Target, a sarcosine oxidase gamma subunit family protein from Acetobacteraceae: MSDVMTASQARFDVAAGPDLRRWVLQGRDAGLAAGAAAFGLSGVPDMLRTAQVAGGTAARLGPHELVFFAEPDRADAICSALQAGLKDIPSSLVEISDRQVAIDISGPDVELVLSSLSPMDFNIRAFPVGMATRTLLAKADGMVWRTGPQSFRLEVWRSFVPYMTEYLQKVACDVRF

Starting antibody Fv, numbered sequentially along each chain (H: heavy, L: light; target residues take no prefix): VH: QVQLVQSGAEVKKPGSSVKVSCKASGGIDIFSKFSWVRQAPGQGLEWMGWIILGIGNTNYAQKFQGRVIITADESSNTAYMELNSLKSEDTAVYYCAKARRIYDSGTQYIIGIVIDIWGQGTMVTVSS VL: DIVLTQTPLSLPVSLGDQASISCRSSQSLLDDDGNSFLHWYLQKPGQSPKLLIYKVSERASGVPDRFSGSGSGTDFTLKISRVEAEDLGVYFCSQTDESFTTTFGAGTKLELK

Folding the sequences together gives this model.
């Protein structure tokens, strides 16, 4: 019975994520604090958490790592602010916009879909809204971010998009003959 | 901009099947979502299900589960709806329609959907 | 399944009248963020439905401002401030729930007296 119910289908939506500019900041406490301030935040986000500004989001993916996302119409201002704020502080700021894309997955069975891709616990108590972390998504390295109660954003290298699409096609059709 | 063109009217006997096509043009990608909605003569609208063009996942209304099969051919941007074991009460106009996603203003994640662009409809008549 | 009940089922009007159409949901349409995915369509005779209002109050592209939507939770209203001949037809409310299922109200026919 359970195999038949699982085989019929998971209820989920898949869409292209927003077209964003993206930077990775690596640095010590002073670098992360300067980057967060330049981005418009009152402080560095907590570990594995995101924080919002007008037209942008920052995610803390590690003790020495922030990732910044910016909407196109805010991106030049944000880039200039980050460069100015980090100017004399030891750190590395690298734009990754051309190499990384987002896929949004949502729906009542989204946690089931993600559990087929990654060993992480995606229950909302373990992975609340606003949490983001790096993980393997099947065989691809990526970032997973819970953007809403039933929605996640997967950030993957552009070269892995065809692989991810094929994987999601398999998840959509559990019954194969 | 987006246009949906459906296959022509059909007359069917009870117990048979019908397969209606819907070819999309303009702003279509692998994540485009197509719904099927029917309307019996003089009656309201009844949602049957949807499909995502390039992923192939579907969601069916409970009423049609087991009788409806929604498929898509990404290479031709065409969605199909097949309804089996036809009965006279299946006489209706069958619409394909493209859904649009609704986004949160802050993080721009998907918070909902709405059916936006409709095809011209396909009349299916089931008579003995 | 969520049931949408429209009232009235028929609304006779004179041109220039204000019109008001009600849609009641069998359960609350509020999500955790306070959004409701309640939509309105107009179907003119012999035509496909056309989106009029989405997400309670947002007018679709090209829809005149004489159309407005309001409501919350279970009770929703479509208003037409001054009915024109091109507004005649059948109005449907619709919702999409968290399970990605869509339902429609039975329709309200806006017709001349």
């Amino acid at each position: 019975m359970s195999d038949v119910m699982t085989a019929s289908q998971a209820r989920f939506d898949v869409a292209a994520g927003p077209d964003l500019r993206r930077w990775v900041l690596q640095g010590r406490d002073a670098g992360l604090a300067a980057g967060a301030a330049a981005f418009g935040l009152s402080g560095v986000p907590d570990m594995l958490r995101t924080a919002q500004v007008a037209g942008g989001t920052a995610a803390r993916l590690g003790p020495h790592e922030l990732v910044f996302f910016a909407e196109p119409d805010r991106a030049d201002a944000i880039c200039s602010a980050l460069q100015a704020g980090l100017k004399d502080i030891p750190s590395s700021l690298v734009e990754i916009s051309d190499r990384q894309v987002a896929i949004d997955i949502s729906g009542p069975d989204v946690e089931l879909v993600l559990s087929s891709l990654s060993p992480m616990d995606f229950n909302i108590r373990a992975f609340p809204v606003g949490m983001a972390t790096r993980t393997l998504l099947a065989k691809a390295d990526g970032m997973v971010w819970r953007t809403g109660p039933q929605s996640f954003r997967l950030e993957v290298w552009r070269s892995f998009v065809p692989y991810m699409t094929e994987y999601l096609q398999k998840v959509a059709c559990d019954v194969r003959f | 901009q987006v246009q949906l063109v459906q296959s022509g009217a059909e007359v069917k006997k009870p117990g048979s099947s019908v397969k209606v096509s819907c070819k999309a043009s303009g702003g279509i990608d692998i994540f485009s979502k197509f719904s099927w909605v029917r309307q019996a003569p003089g009656q309201g609208l009844e949602w049957m299900g949807w499909i995502i063009l390039g992923i192939g996942n579907t969601n069916y209304a409970q009423k049609f589960q087991g009788r409806v099969i929604i498929t898509a051919d990404e290479s031709s941007n065409t969605a199909y709806m097949e309804l089996n074991s036809l009965k006279s009460e299946d006489t209706a106009v069958y619409y394909c329609a493209k859904a649009r996603r609704i986004y949160d203003s802050g993080t721009q994640y998907i918070i909902g959907i709405v059916i936006d662009i409709w095809g011209q409809g396909t009349m299916v008549t089931v008579s003995s | 399944d969520i049931v949408l009940t429209q009232t009235p089922l028929s609304l006779p009007v004179s041109l220039g009248d204000q019109a008001s159409i009600s849609c009641r949901s069998s359960q609350s349409l509020l999500d955790d963020d306070g959004n409701s995915f309640l939509h309105w369509y107009l179907q003119k005779p012999g035509q496909s439905p056309k989106l009029l209002i989405y997400k309670v109050s947002e007018r679709a592209s090209g829809v005149p401002d004489r159309f407005s939507g309001s409501g919350s939770g279970t009770d929703f209203t479509l208003k037409i401030s001054r009915v024109e001949a091109e507004d005649l037809g059948v109005y449907f409310c619709s919702q999409t729930d968290e399970s990605f299922t869509t339902t429609f109200g039975a329709g309200t026919k806006l017709e001349l007296k």

All structures and outcomes described here were predicted by a model, and none was verified by measurement.

In trial 1, H:F31A/H:N57W was predicted to be highly detrimental to binding. H:F31, in CDR-H1, had lain along the target's V14–A16 strand, while H:N57, in CDR-H2, had hydrogen-bonded to the F12 backbone and rested against F12 and A172. The variant could not be placed reliably on the target. Alanine may have removed needed nonpolar surface, or tryptophan may have been too bulky. The starting design remained the baseline.

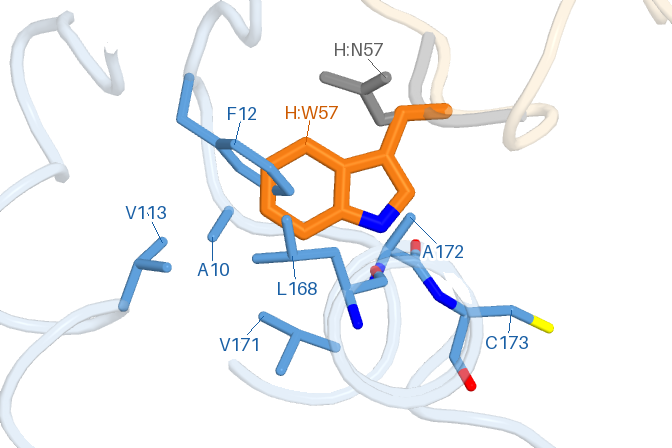
H:N57W placed on the baseline's pose near F12, L168 and A172, with the old side chain in gray, the new one in orange and target residues in blue. Each close-up shows one of several predicted models, with close polar atoms joined by dashes; only those that persist from model to model count as bonds in the text.

Engineered into the baseline in trial 2, H:K33H/H:I110Q sharply loosened predicted binding and was discarded. H:K33, in CDR-H1, had formed a salt bridge with D13, whereas H:I110, in CDR-H3, had only grazed D13, A15, D104 and S106. No dependable pose emerged. Histidine is shorter than lysine and mostly uncharged, so losing the salt bridge was a plausible cause, though the glutamine may have contributed.

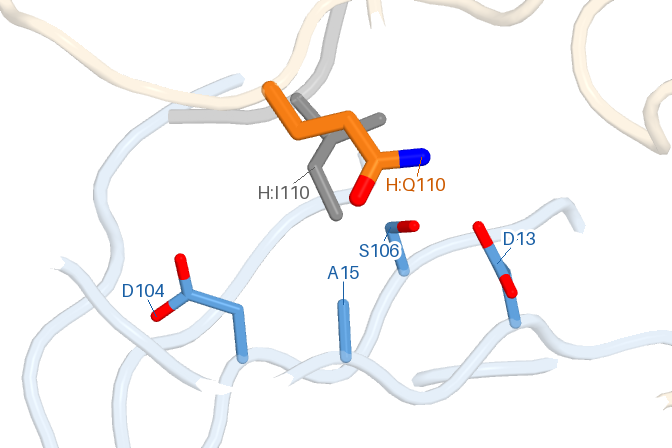
H:I110Q placed on the baseline's pose near D13, A15, D104 and S106.

Computationally, the binder carrying H:T58I/L:F100R in trial 3 bound comparably to the baseline, which was kept. In CDR-H2, isoleucine traded the threonine's hydrogen bond with Q9 for contact with R176. In CDR-L3, L:F100 had leaned against D13 and S106, and arginine engaged them through a salt bridge and a hydrogen bond, respectively. H:Y109 also reached S151, and L:E98 bonded to Q150. The new polar contacts may only have repaid the cost of shedding water and losing the ring.

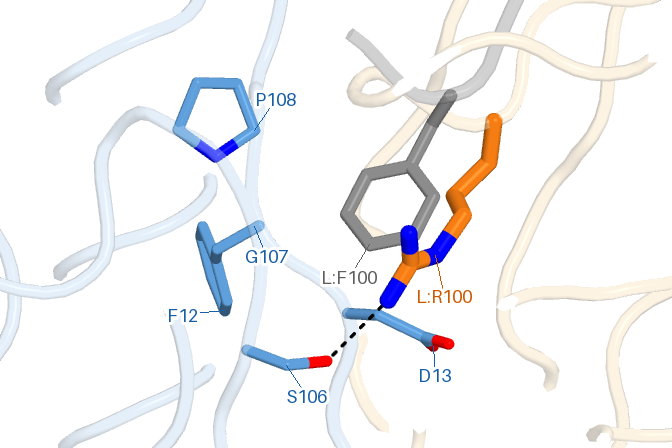
L:F100R with F12, D13, S106 and G107.

The predicted effect of H:W50D/H:I52R in trial 4 was severely detrimental, and the pair was dropped. In CDR-H2, H:W50 had just brushed F12 and H:I52 had covered D13 and V14. With both replaced, the model found no convincing complex. Arginine near D13 might look complementary, but the pair put charges in place of two hydrophobic side chains that may have supported the loop as well as meeting the target.

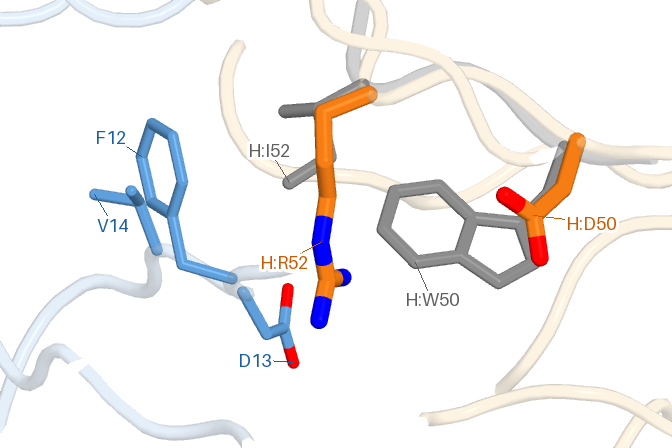
H:W50D/H:I52R placed on the baseline's pose near F12, D13 and V14.

Applied in trial 5, H:Q108M/L:E98Y was predicted to be neutral for binding and was not adopted. In CDR-H3, methionine gave up the glutamine's hydrogen bond to E71 but retained the contact with P18 and the backbone hydrogen bond to R153. The bond to E71 therefore seemed dispensable. In CDR-L3, tyrosine remained as peripheral to P108 and Q150 as glutamate had been.

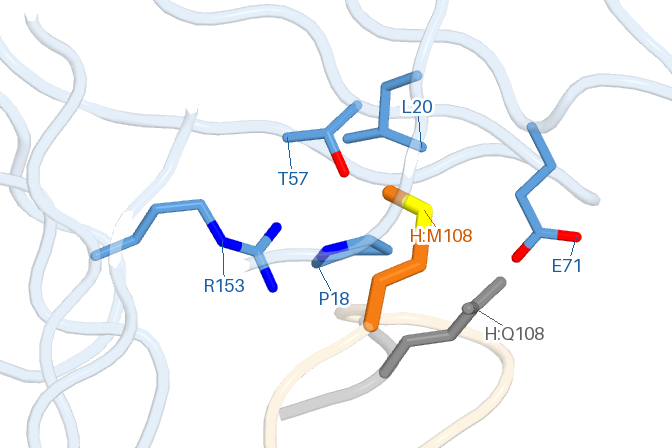
H:Q108M with P18, E71 and R153.

In trial 6, H:G54S/H:I55V greatly weakened modelled binding and was rejected. These CDR-H2 residues faced a target helix. Serine kept the glycine's backbone hydrogen bond to Q169, and valine kept the isoleucine's contact with L168 while adding V14. Nearby, H:T58 lost its bond to Q9. These modest changes did not explain so large a decline. One possibility was that the loop needed a backbone shape that glycine adopts most easily.

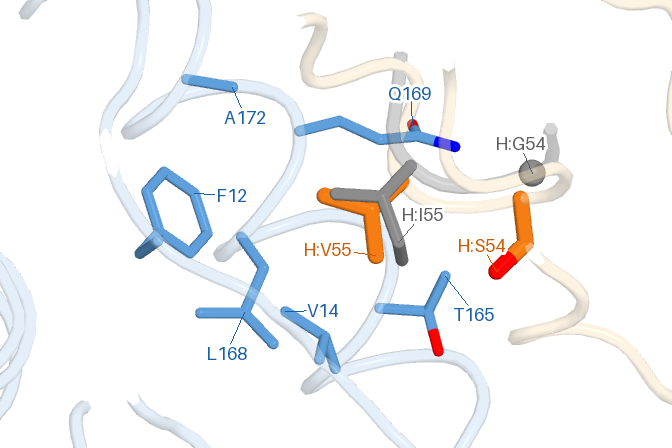
H:G54S/H:I55V with V14, T165, L168 and Q169.

The binder carrying H:N57K/H:T58I in trial 7 was computed to bind more favorably than the baseline, and replaced it. Lysine preserved the asparagine's contacts with F12 and A172 but hydrogen-bonded to the backbone of A10 instead of F12. Its long aliphatic stem probably suited that nonpolar patch while carrying the amine out to a carbonyl. H:I58 lost the bond to Q9 and found no stable partner. That made lysine the likelier contributor, although it was not tested alone.

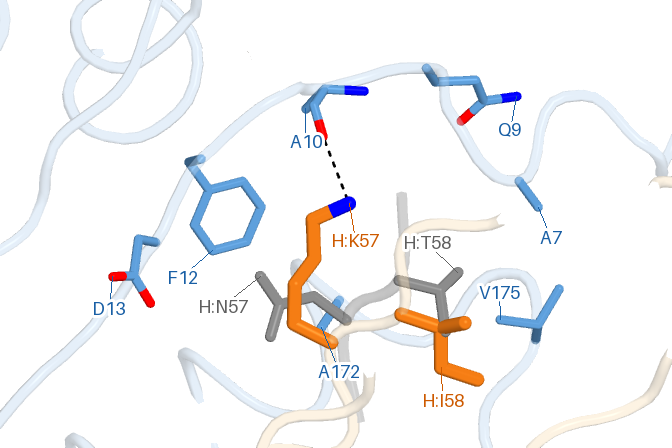
H:N57K/H:T58I with Q9, A10, F12 and A172.

In trial 8, the predicted effect of H:Q108L/H:I110P was favorable, and both mutations entered the baseline. Leucine replaced the hydrogen bond to E71 with packing against P18 and E71, keeping the backbone bond to R153. Proline settled against D104, where isoleucine had made only glancing contact with D13, A15 and S106. A better nonpolar fit and a stiffer CDR-H3 were both reasonable explanations. Hydrophobicity alone at H:108 seemed insufficient, given the neutral trial with methionine.

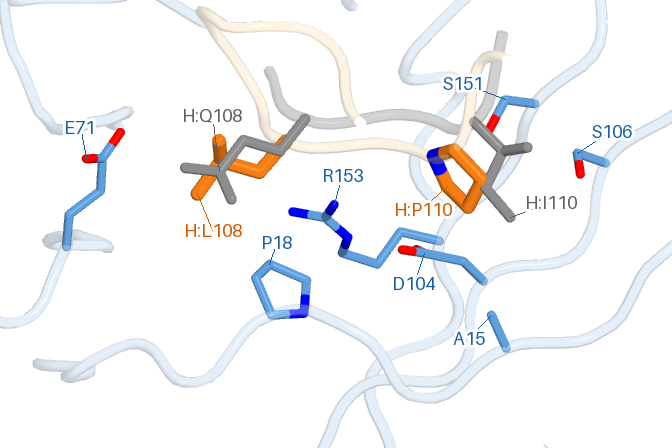
H:Q108L/H:I110P with P18, E71, D104 and R153.

Applied in trial 9, H:G54Q/H:Y103L was predicted to be very damaging to binding and was not retained. H:G54 had supplied the backbone hydrogen bond to Q169, while H:Y103, in CDR-H3, had only skimmed A16. The resulting pose was too uncertain to interpret. This was another steep decline involving H:G54, consistent with a need for glycine, but the tyrosine could also have mattered more than its light contact suggested.

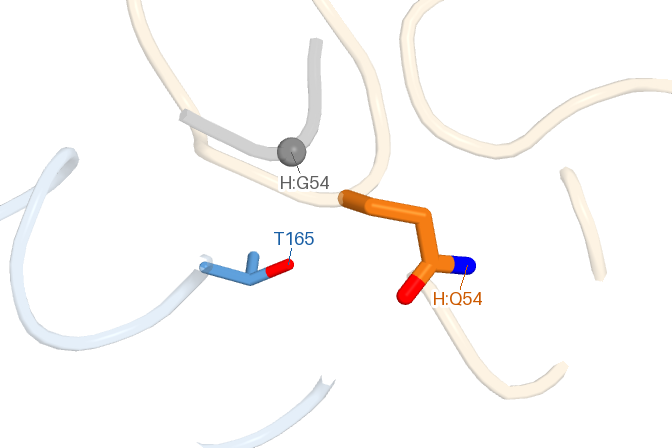
H:G54Q near T165.

Introduced in trial 10, H:F31M/H:Y103L markedly loosened predicted binding, so the baseline stood. H:F31 had covered V14, A15, A16 and I103, and H:Y103 had sat at the edge of that patch by A16. Again, no reliable complex formed in the model. Flexible methionine may have replaced the ring poorly. However, H:Y103L was shared with trial 9, which made it a suspect in both and weakened the case against either accompanying mutation.

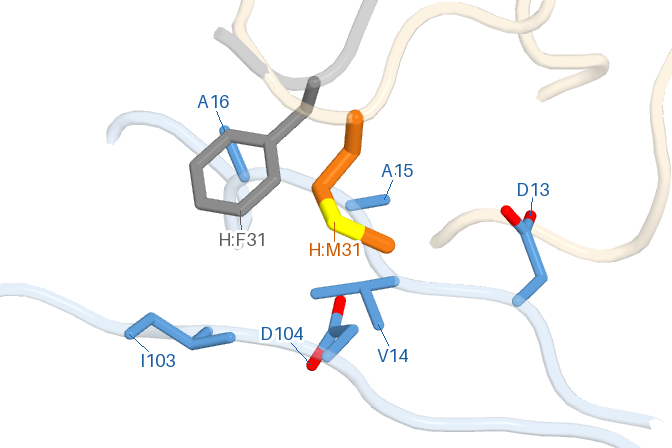
H:F31M placed on the baseline's pose near V14, A15, A16 and I103.

Computationally, the binder carrying H:Y109H/H:P110L in trial 11 bound less favorably than the baseline and was set aside. Histidine stayed against T147 and G148 and bonded to the T147 backbone, but lost the tyrosine's contact with S151. Leucine met S106 where proline had met D104. H:Y103 gained a bond to the A16 backbone, yet the H:T107 backbone bond to R153, the H:L108 contact with P18 and the L:S99 bond to R11 all disappeared. Such scattered losses suggested that CDR-H3 had shifted, perhaps for want of the proline.

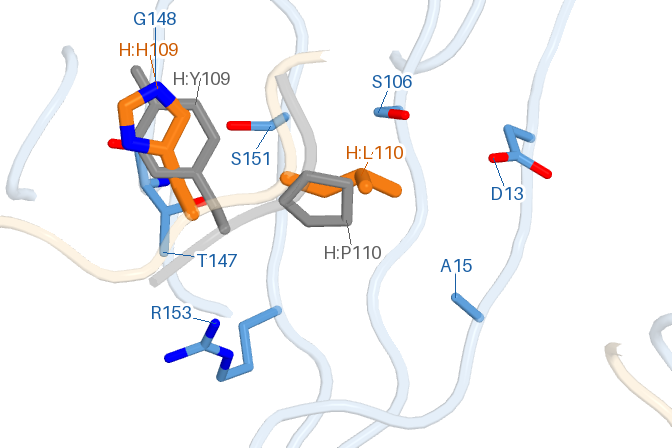
H:Y109H/H:P110L with S106, T147, G148 and S151.

The effect of H:R101H/H:Y109Q on predicted binding in trial 12 was detrimental, and neither mutation was kept. H:R101, in CDR-H3, had combined a salt bridge to D13 with a hydrogen bond to the V14 backbone. Histidine stayed against A15 but offered only a hydrogen bond to D13. Glutamine bonded to T147, S151 and the G148 backbone, while the H:T107–R153 and L:S99–R11 bonds were lost. The added hydrogen bonds apparently could not offset the losses, of which the salt bridge was plausibly the most costly.

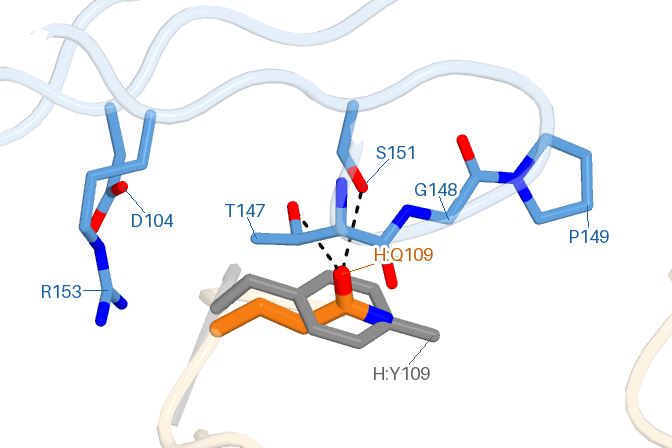
H:Y109Q with T147, G148 and S151.

Applied in trial 13, H:Y103R/H:Y109R was predicted to be beneficial for binding, and the variant became the baseline. Where tyrosine had hardly reached A16, H:R103 hydrogen-bonded to its backbone and formed a salt bridge with D104, despite lying near the like-charged R153. H:R109 kept the contacts with T147 and G148 but not S151, and H:T107 gained contact with T147. The new interactions pointed to H:R103 as the likelier source of the gain, without isolating it. They also showed that this position did not need an aromatic ring.

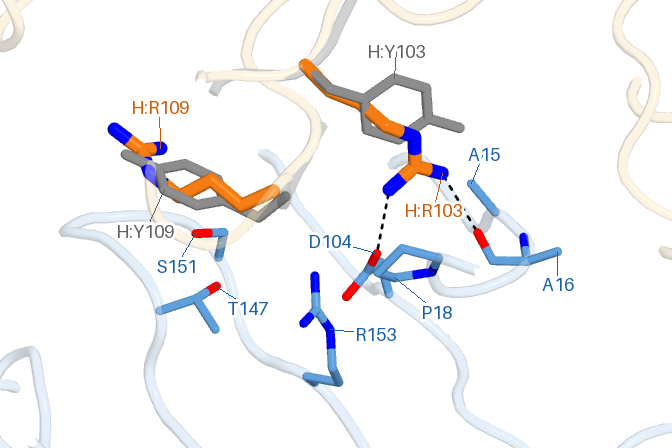
H:Y103R/H:Y109R with A16, D104, T147 and R153.

Engineered into that baseline in trial 14, H:G56V/L:E98I preserved predicted binding and was not carried forward. Valine reached Q169 from a CDR-H2 position that had made no lasting contact, and isoleucine firmed up the glutamate's faint contact with P108. H:I55 picked up V14 and Q169, and H:Y60 met M5, but the H:G54–Q169 and L:S99–R11 hydrogen bonds were lost. Extra packing seemed to balance the missing bonds.

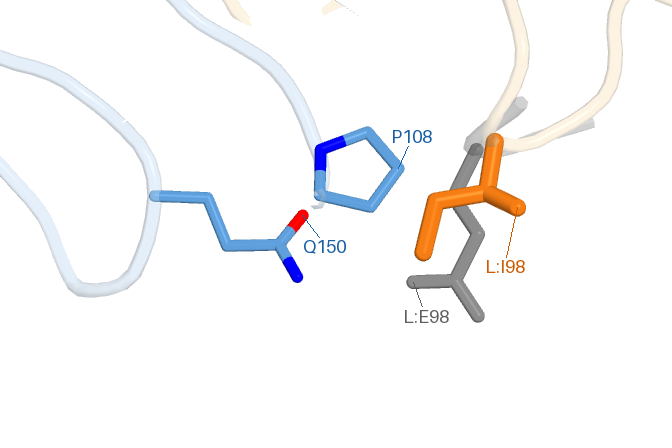
L:E98I with P108 and Q150.

In trial 15, the binder carrying H:F31L/L:S99E was computed to bind about as well as the baseline, which stayed in place. Leucine held V14 and A15 but fell short of A16 and I103, while H:I55 gained V14 and Q169. In CDR-L3, glutamate turned the serine's hydrogen bond with R11 into a salt bridge. Either both mutations mattered little, or the stronger pairing made up for the smaller hydrophobic footprint.

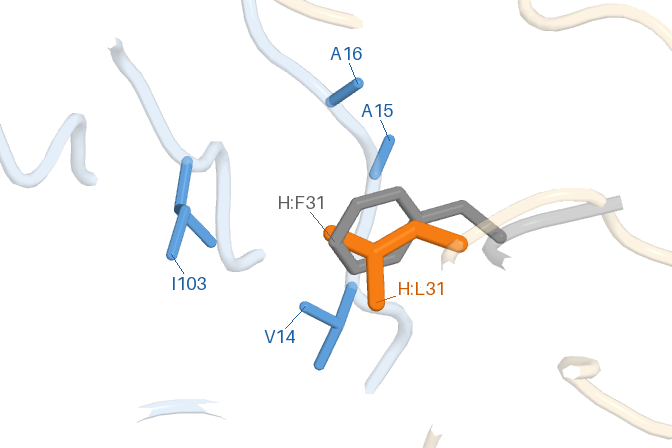
H:F31L with V14, A15, A16 and I103.

The predicted effect of H:I58T/L:E58D in trial 16 was neutral, and the baseline was unchanged. The restored threonine, like isoleucine, made only marginal contact with Q9. Neither acidic residue at L:58, in CDR-L2, engaged the target consistently. This near-reversion supported the inference that H:N57K had driven the gain in trial 7.

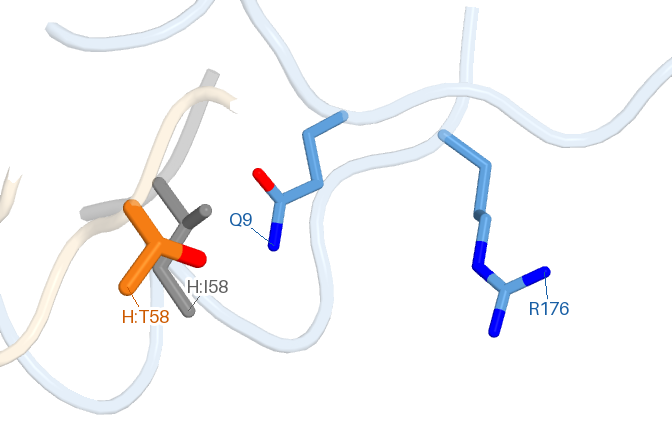
H:I58T with Q9 and R176.

The best design came from trial 13 and was predicted to bind far better than the start, with a confidently modelled interface. It carried H:N57K/H:T58I/H:Y103R/H:Q108L/H:Y109R/H:I110P and an unchanged light chain.

Its sequence was: VH: QVQLVQSGAEVKKPGSSVKVSCKASGGIDIFSKFSWVRQAPGQGLEWMGWIILGIGKINYAQKFQGRVIITADESSNTAYMELNSLKSEDTAVYYCAKARRIRDSGTLRPIGIVIDIWGQGTMVTVSS VL: DIVLTQTPLSLPVSLGDQASISCRSSQSLLDDDGNSFLHWYLQKPGQSPKLLIYKVSERASGVPDRFSGSGSGTDFTLKISRVEAEDLGVYFCSQTDESFTTTFGAGTKLELK

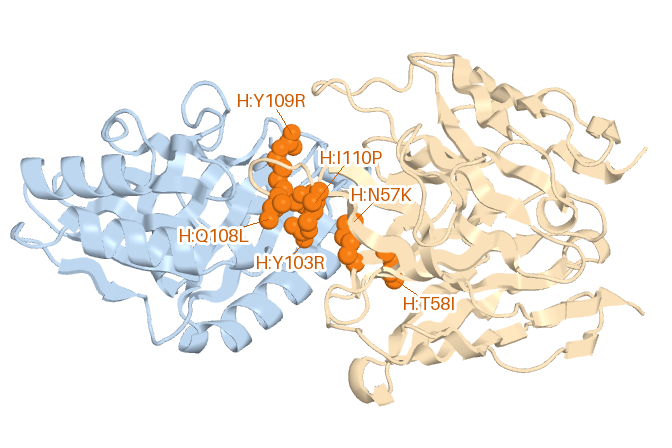
The whole final complex, with the target in pale blue, the binder in pale orange and side chains that differ from the start as orange spheres.

Overall, the predictions favored a binder that met the target's exposed aspartates with long, positively charged side chains: H:K33 and H:R101 at D13, and H:R103 at D104. The two arginines also bonded to the backbone of the V14–A16 strand. Around these they favored a large hydrophobe at H:31, with phenylalanine reaching furthest, and H:K57 lying across F12 and A172. H:I30, H:G54 and H:I55 held the helix at T165, Q169 and L168. In CDR-H3, the preferred arrangement had the H:T107 backbone bonded to R153, leucine at H:108 against P18 and E71, arginine or tyrosine at H:109 over T147 and G148, and proline at H:110. H:58 and L:98–100 accepted varied side chains without a net gain.

The predictions disfavored variants with histidine in place of either D13 partner, charges at H:50 and H:52, a replacement for H:G54, or leucine at H:103, as well as the pairs H:F31A/H:N57W and H:Y109H/H:P110L. Because every trial combined mutations, these cautions applied most firmly to the combinations tested. Added hydrogen bonds did not reliably improve predicted binding, and the designs that advanced all kept the salt bridges to D13.